The target was an MmgE/PrpD family protein.

Target sequence: MQAAKDPKGLIRESYAIEGITESECRSVFLDWALSLGPQDDVMAALRGLIAAHAVAAPDHPMSGVLRDALAHPATPMRRGGRRARLGYTD

Starting binder sequence: SVEDYMNMFKSFSAEEMKIGFMEYLLKKAKKDPENRELYLKIAEGFEEVPDKYDEEALEMLVEIVFSGSIHDPEALEKLYNLLKKLQQ

Backbone model:
Amino acid sequence: MQAAKDPKGLIRESYAIEGITESECRSVFLDWALSLGPQDDVMAALRGLIAAHAVAAPDHPMSGVLRDALAHPATPMRRGGRRARLGYTD
Amino acid sequence: SVEDYMNMFKSFSAEEMKIGFMEYLLKKAKKDPENRELYLKIAEGFEEVPDKYDEEALEMLVEIVFSGSIHDPEALEKLYNLLKKLQQ
């Protein structure tokens, strides 16, 4: 069974908290990730959480956090914050 | 994998990551007194690192935690030494 893996029920509980903020959801999400063991497939667990919770409540802040976590940028955004010592120009 | 965890947290700010991992380290210090001082020194180090270096330090912490090395004093010491270097 590919049920959502949420060992402490942290993700589930976040949907029951009235007025939870996006920042609070990110803290809960991090705690959830830290609750997984080395043998767990974190991406499979994430997809299970989205299916279990985010589809039914798409506007909830935790649903946004879950979808953002699944979105994989192909490369890091703009490592070009490195200024060239030889010729920085605007 | 560690890469999967790093990708999952790309939308998090460094401050959000620091708060969550510092809470985790404090919990580990209670459950693993043998490494307590290293956990606390690392948490203190993150408060002192300039924000421009937070991503580098957090990447190492993510690797240590999610690879299962959190109980390895050598790995923790390496992170602590990185944090001290970054405070310069």
């Amino acid at each position: 069974m590919q049920a959502a893996k949420d060992p402490k029920g942290l993700i589930r509980e976040s949907y029951a908290i009235e007025g939870i903020t996006e920042s609070e959801c990110r803290s809960v999400f991090l705690d959830w990730a830290l609750s997984l063991g080395p043998q767990d497939d974190v991406m499979a667990a994430l997809r299970g959480l989205i299916a279990a919770h985010a589809v039914a409540a798409p506007d909830h802040p935790m649903s946004g956090v879950l979808r953002d976590a699944l979105a994989h940028p192909a490369t890091p955004m703009r490592r070009g914050g490195r200024r060239a010592r030889l010729g920085y120009t605007d | 994998s560690v890469e999967d965890y790093m990708n999952m947290f790309k939308s998090f700010s460094a401050e959000e990551m620091k708060i969550g991992f510092m809470e985790y380290l404090l919990k580990k210090a209670k459950k693993d007194p043998e490494n307590r001082e290293l956990y606390l020194k690392i948490a203190e180090g993150f408060e002192e690192v300039p924000d421009k270096y937070d991503e580098e330090a957090l990447e190492m912490l993510v690797e240590i935690v999610f690879s299962g090395s959190i109980h390895d004093p050598e790995a923790l010491e390496k992170l602590y030494n990185l944090l001290k270097k970054l405070q310069q």

Every structure and binding outcome here was predicted by computation, and none was checked by experiment.

## Round 1: F9Y

Adding F9Y to the binder was predicted to make binding much weaker. Phe9, in the binder's first helix, had rested against the target's Phe29 and Leu30, and with tyrosine there, no reliable bound arrangement emerged. The likely cost was burying a hydroxyl in a greasy patch. The starting sequence remained the working design.

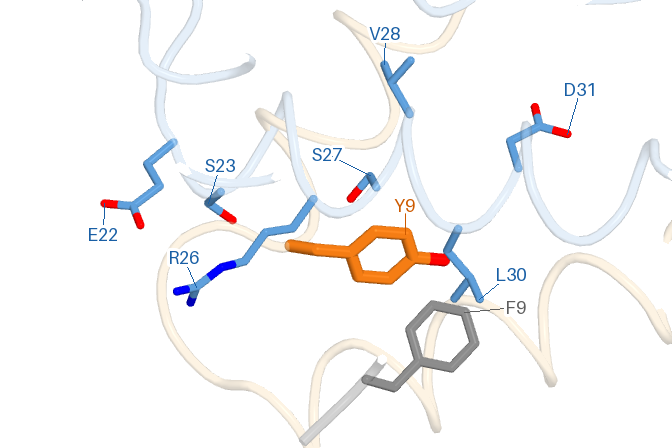
F9Y laid onto the earlier pose, with the old side chain gray, the new one orange, and target residues including Arg26 and Leu30 blue. Throughout, dashed lines are the polar contacts of just the one model drawn; some don't hold up in repeat predictions, and the text doesn't count them.

## Round 2: S11G

When S11G went into the binder, predicted affinity held about level. Ser11, in a binder loop, had only grazed the target's Arg26 and Asp68, and glycine still brushed Arg26. Binder Phe12 lost its contact with target Val65 at no evident cost. The working design kept serine.

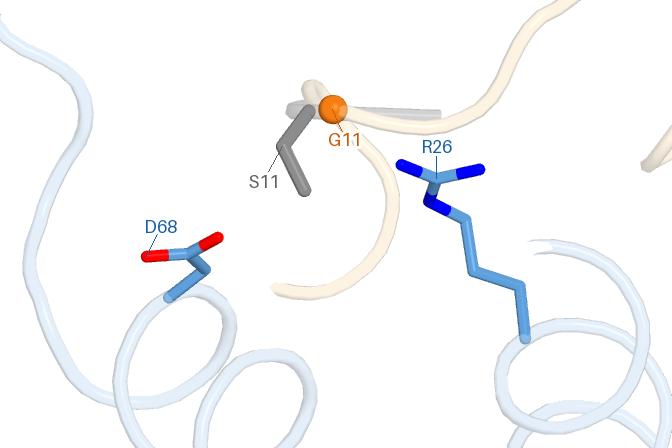
S11G beside the target's Arg26 and Asp68.

## Round 3: K10R

The model said K10R weakened the interface. Lys10, in the binder's first helix, had made only glancing contact with target Pro73, yet the arginine variant could not be placed with confidence. Both side chains are positive, and the contacts did not explain the loss. Lysine stayed.

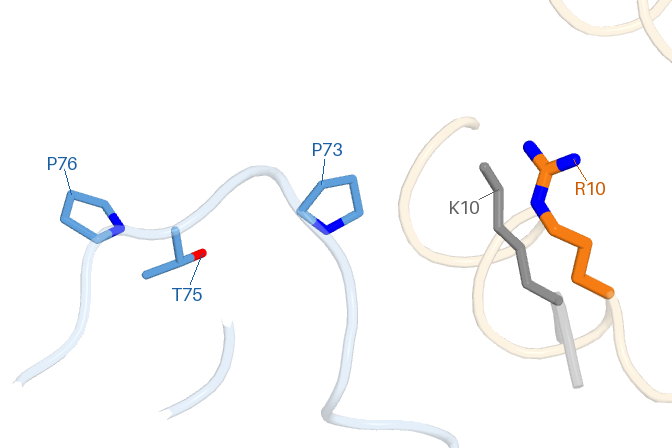
K10R near the target's Pro73, Thr75 and Pro76.

## Round 4: E23S

With E23S added, binding was expected to be tighter. Glu23, in the binder's second helix, had lacked a steady partner, whereas serine hydrogen-bonded to target Asp31. Replacing a negative charge near that aspartate with a hydrogen-bond donor plausibly helped twice over.

The binder also shifted. Its Tyr5 met target Ala33 and hydrogen-bonded to that residue's backbone, and its Glu16 settled against the target's own Ser23. In exchange, binder Asp4, Phe12 and Phe21 let go of target Met43, Val65 and Leu34, respectively. E23S entered the working design.

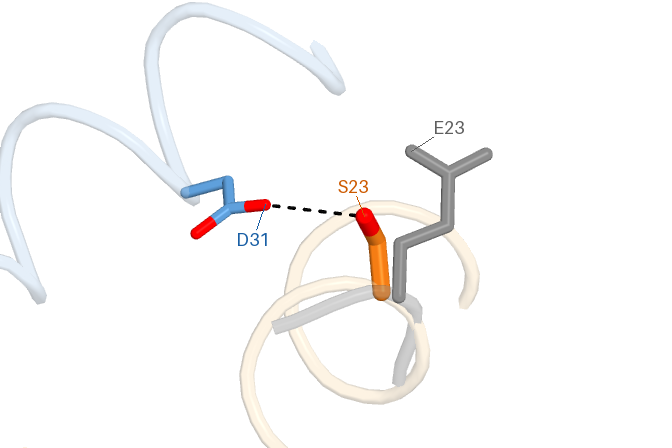
E23S and target Asp31, with the old binder laid onto the new pose.

## Round 5: G20V

Putting G20V into the binder lowered its predicted affinity. Gly20, in the binder's second helix, had lightly touched the target's Ser27, Leu30 and Asp31. Valine pressed against Leu30, and the binder moved. Its Asp4 and Phe66 gained packing, but its Tyr5 and Glu16 lost their hydrogen bonds to target Ala33 and Ser23. Making room for a side chain apparently disturbed the fit elsewhere, and glycine was retained.

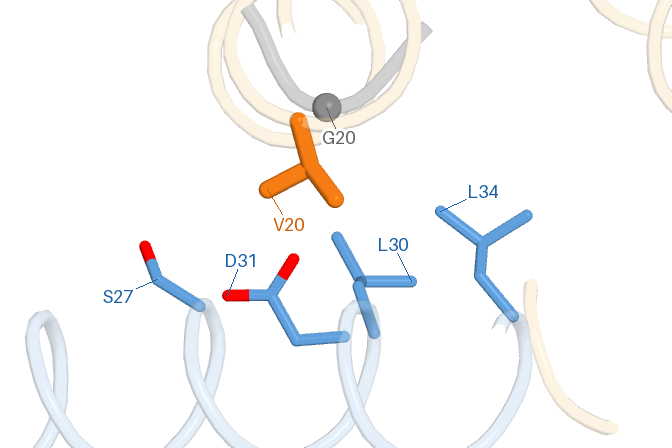
G20V among target Ser27, Leu30, Asp31 and Leu34, with the old binder laid onto the new pose.

## Round 6: E16D and I70L

According to the model, E16D and I70L together weakened the interface. Glu16, in the binder's second helix, had formed a salt bridge with target Arg26, a hydrogen bond to target Ser23 and a backbone hydrogen bond with target Ser27. The shorter aspartate held on to Arg26 alone. In a binder loop, Leu70 just reached target Leu34, where isoleucine had made no steady contact.

The pose shifted, gaining some packing but breaking the bond from binder Ser23 to target Asp31. Lost reach at position 16 was a plausible cause, though neither substitution was tested alone. Both were dropped.

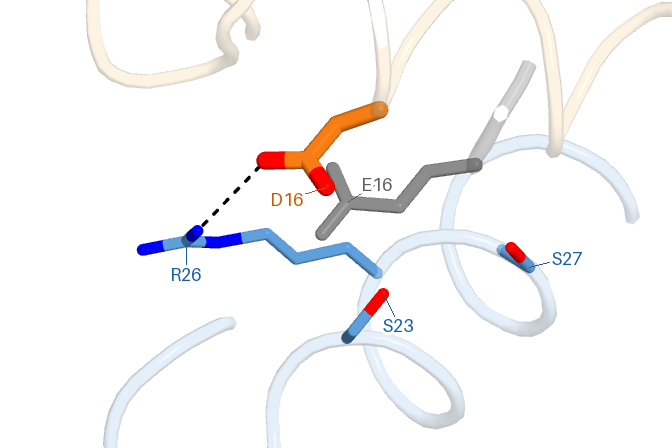
E16D with the target's Ser23, Arg26 and Ser27.

## Round 7: G20Y

Adding G20Y was expected to weaken binding greatly. Binder Gly20 had lain close to the target helix carrying Ser27, Leu30 and Asp31, and the tyrosine variant found no convincing way to sit. There was probably no space for the ring, and the working design stood.

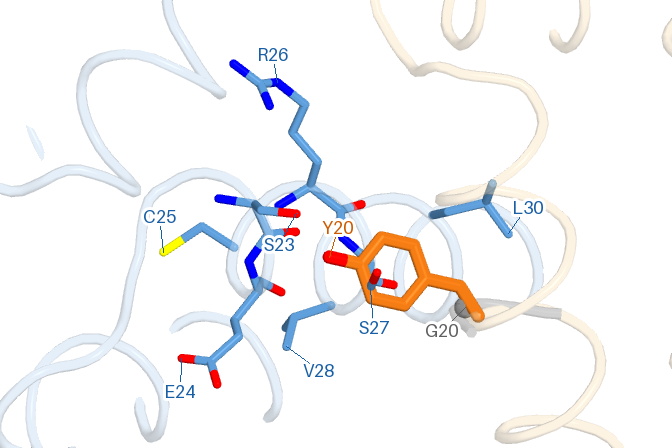
G20Y laid onto the earlier pose, near target Ser23, Ser27 and Leu30.

## Round 8: G20K

When G20K went in, computed affinity fell sharply. You might have pictured lysine pairing with target Asp31, which binder Gly20 had skimmed, but no dependable complex resulted. Crowding seemed to matter more than a complementary charge, and the substitution was set aside.

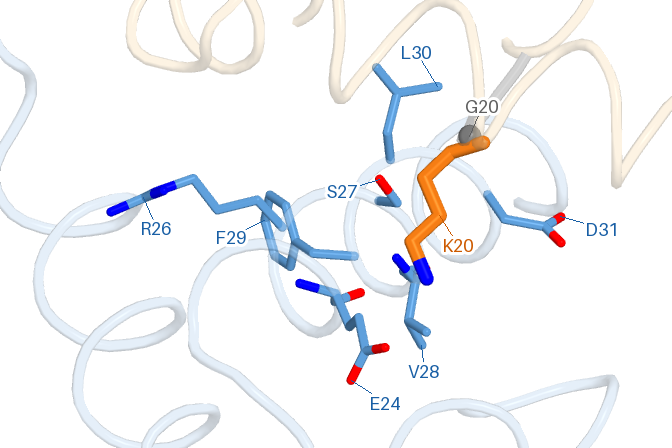
G20K laid onto the earlier pose, near target Ser27, Leu30 and Asp31.

## Round 9: M17L and Y24F

The model said M17L with Y24F severely weakened the interface. In the binder's second helix, Met17 had leaned on target Leu30, and Tyr24 had covered target Asp31, Leu34 and Ser35. The variant's placement was uncertain. Branched leucine may have fitted less well than flexible methionine, or the tyrosine hydroxyl may have suited its polar neighbours, but this round could not separate the two. Neither was kept.

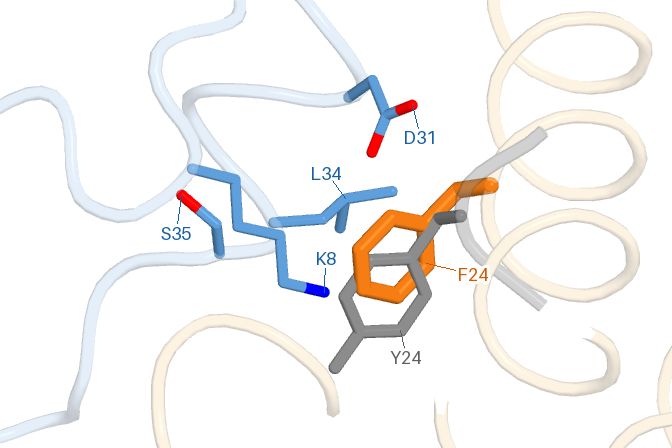
Y24F with the target's Lys8, Asp31, Leu34 and Ser35.

## Round 10: K27R and K31E

Adding K27R and K31E was predicted to tighten binding. In the binder's second helix, Lys27 had formed a salt bridge with target Asp31. Arginine preserved it, hydrogen-bonded to target Ser35 and lay against target Lys8, as its broad head can serve several partners. Binder Lys31 had been unpaired, and glutamate there formed a salt bridge with that same Lys8.

As the pose adjusted, binder Asp4 and Phe21 regained target Met43 and Leu34, while binder Tyr5 and Tyr24 left target Ala33 and Asp31. Better polar matching probably explained the gain, with the credit belonging to the pair. Both joined the working design.

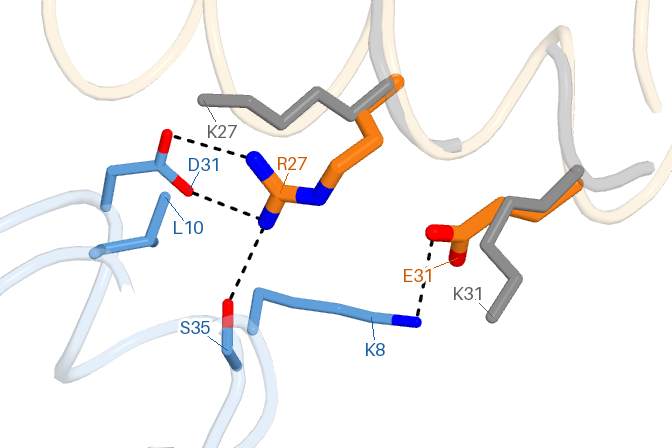
K27R and K31E with the target's Lys8, Leu10, Asp31 and Ser35.

## Round 11: S11V

With S11V in the binder, predicted affinity fell. Neither serine nor valine at this loop position held a steady target contact, and binder Met8 and Ile70 actually gained packing, so the contacts offered no explanation. Perhaps the loop accommodated a larger residue poorly. Serine stayed.

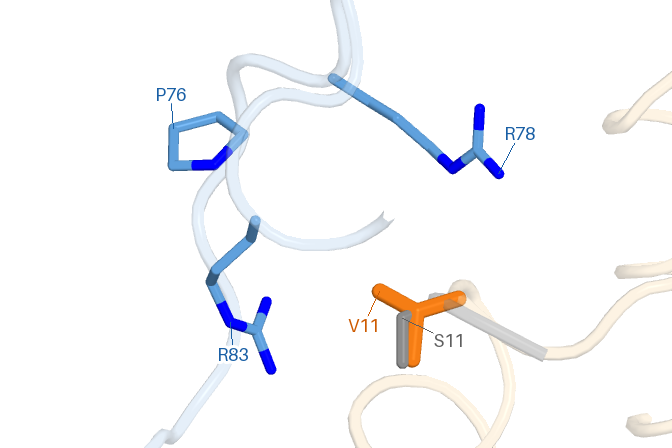
S11V with the target's Pro76, Arg78 and Arg83.

## Round 12: S11F

In the model, S11F weakened the interface a great deal. Where binder Ser11 had had no steady partner, phenylalanine made a backbone hydrogen bond with target Arg26 and nestled among the target's Arg26, Phe29, Val65, Asp68, Ala69 and Pro73.

But the binder moved. Although it picked up target Leu36 and Pro38, its Tyr5, Phe9 and Phe12 came away from target Val42, Phe29 and Arg26, respectively. The new ring appeared to win its contacts at the expense of more useful ones, and it was not retained.

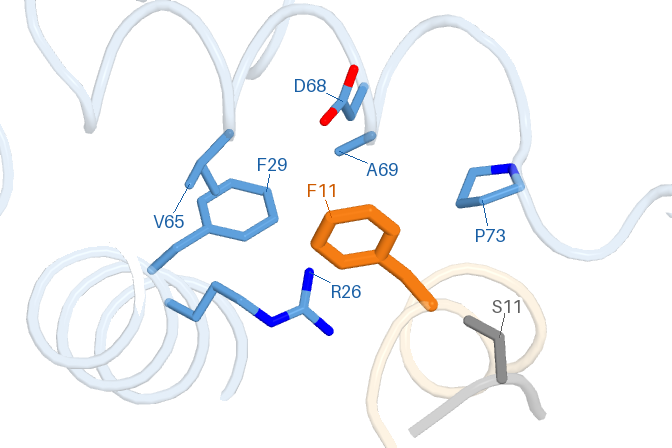
S11F among target Arg26, Phe29, Val65, Asp68, Ala69 and Pro73, with the old binder laid onto the new pose.

## Round 13: M8F

Adding M8F was expected to make little difference to binding. Met8, in the binder's first helix, had touched the target's Phe29, Val42 and Ala69, and phenylalanine traded Val42 for Asp68. Binder Val65 gained some packing while binder Asp4, Phe12 and Phe21 lost some. The site seemed to accept either hydrophobic residue, and methionine remained.

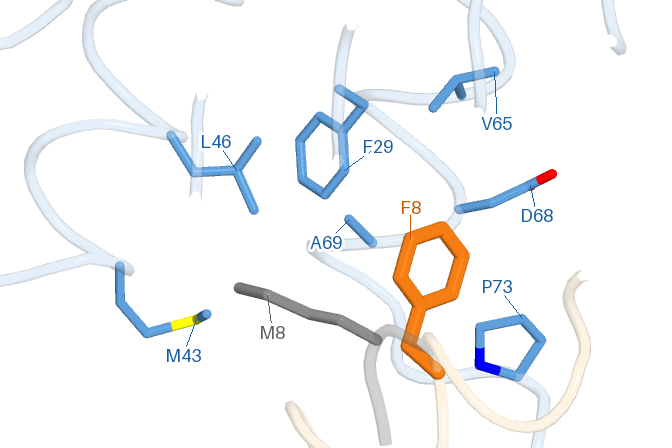
M8F with target residues including Phe29, Asp68 and Ala69.

## Round 14: S11G

When S11G was put into the updated working design, modelled affinity held. Neither residue in this binder loop steadily engaged the target. Binder Tyr5 gained target Ala33 while binder Asp4 lost target Met43, apparently an even trade. Serine was again retained.

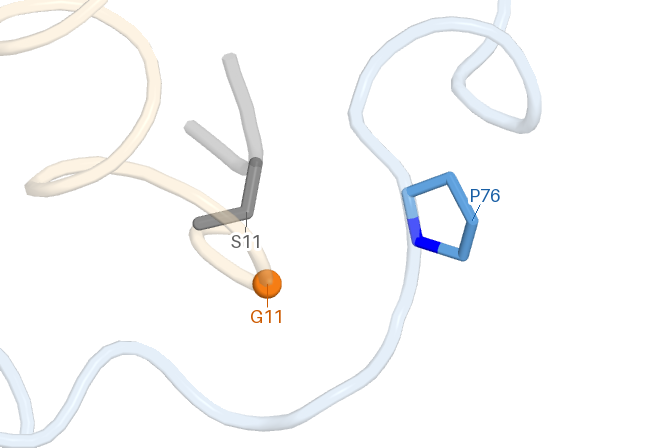
S11G near the target's Pro76.

## Round 15: I70V

The model said I70V left the interface essentially intact. Ile70, in a binder loop, had only brushed target Leu34, and the shorter valine lost that touch. So marginal a contact probably contributed little. The working design kept isoleucine.

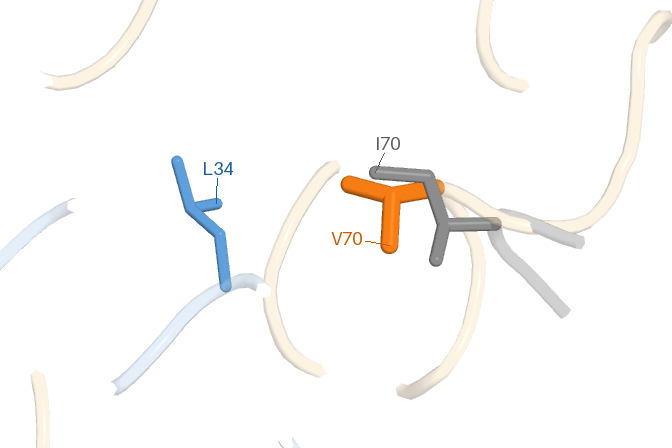
I70V beside the target's Leu34.

## Round 16: G20S

Adding G20S was predicted to make binding far weaker. Binder Gly20 had sat just against target Ser27, Leu30, Asp31 and Leu34, and even serine left no trustworthy pose. This suggested that any side chain intruded here, although size could not explain why valine had cost less. Glycine stayed.

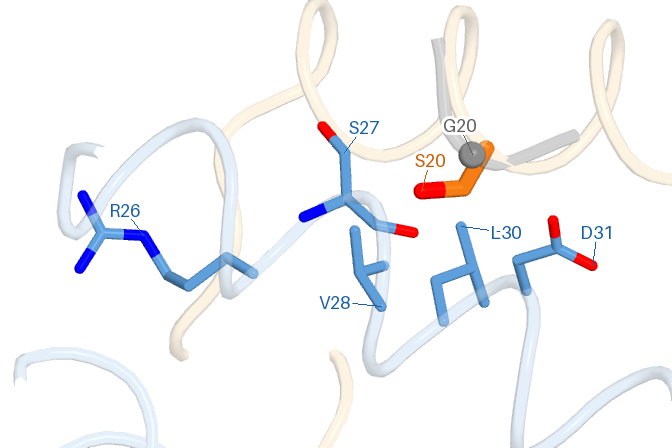
G20S laid onto the earlier pose, near target Ser27, Leu30 and Asp31.

## Round 17: G20H and R27Y

When G20H and R27Y went in together, predicted affinity dropped steeply. No clear binding position emerged. Histidine added bulk where binder Gly20 had closely approached the target, and tyrosine could not reproduce binder Arg27's salt bridge with target Asp31. Either might have been responsible, and both were discarded.

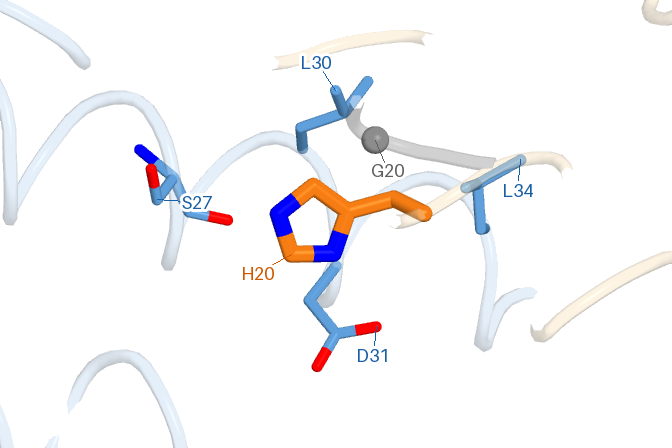
G20H with the target's Ser27, Leu30, Asp31 and Leu34.

## Round 18: D4I

According to the model, D4I strengthened the interface. Position 4, in the binder's first helix, rested on target Met43 both before and after. The gain presumably came from chemistry, since a hydrophobic isoleucine suits a methionine better than a charged aspartate does. D4I was carried into the working design.

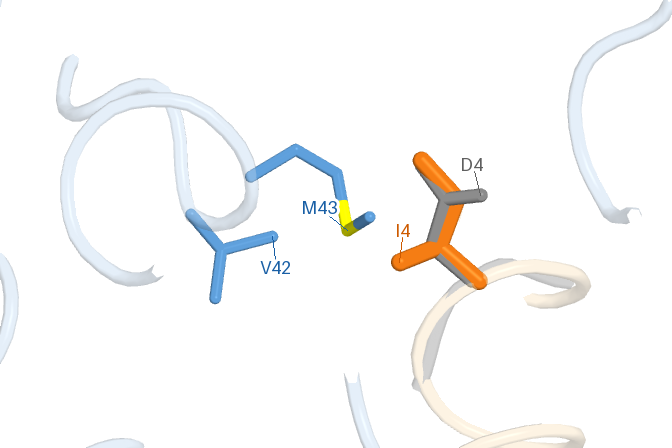
D4I with target Val42 and Met43, the old binder laid onto the new pose.

## Round 19: K10H

Adding K10H was expected to weaken binding. Neither lysine nor histidine at this spot in the binder's first helix made steady target contact, and binder Asn7 even gained a hydrogen bond to the backbone of target Pro73. As with arginine, the contacts left the loss unexplained, and lysine stayed.

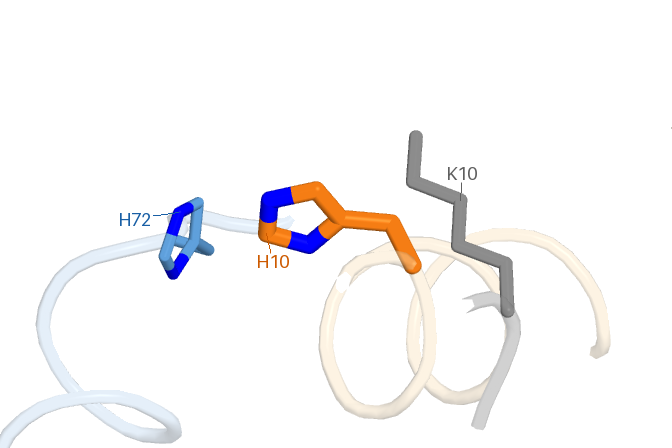
K10H near the target's His72.

## What the predictions favored

The best design overall carried D4I, E23S, K27R and K31E. It ranked far above the start, and its interface was predicted with confidence.

Final binder sequence: SVEIYMNMFKSFSAEEMKIGFMSYLLRKAKEDPENRELYLKIAEGFEEVPDKYDEEALEMLVEIVFSGSIHDPEALEKLYNLLKKLQQ

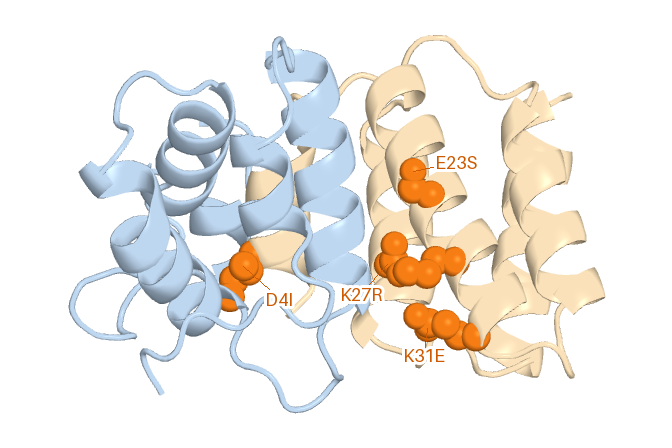
The whole final complex, with the target pale blue, the binder pale orange, and side chains that differ from the start as orange spheres.

So what did this target want? The predictions favored hydrophobic cover for its exposed helices. Binder Met8, Phe9 and Phe12 gathered around target Phe29, and binder Phe9, Met17 and Phe21 around target Leu30. Binder Phe21, Tyr24, Val65 and Phe66 covered target Leu34, while binder Ile4 and Tyr5 met target Met43 and Val42. A nonpolar residue did better at binder position 4, and position 8 tolerated phenylalanine.

Around that core, they favored matched polar partners: a full-length glutamate at binder position 16 for target Ser23 and Arg26, and the binder pair Arg27 and Glu31 for target Asp31, Ser35 and Lys8. Serine did better than glutamate at binder position 23, although its hydrogen bond was not among the final contacts.

Finally, the predictions favored leaving glycine at binder position 20, serine or glycine at 11, and lysine at 10. They argued against a hydroxyl on binder Phe9, and against added bulk that won new contacts by displacing the established ones.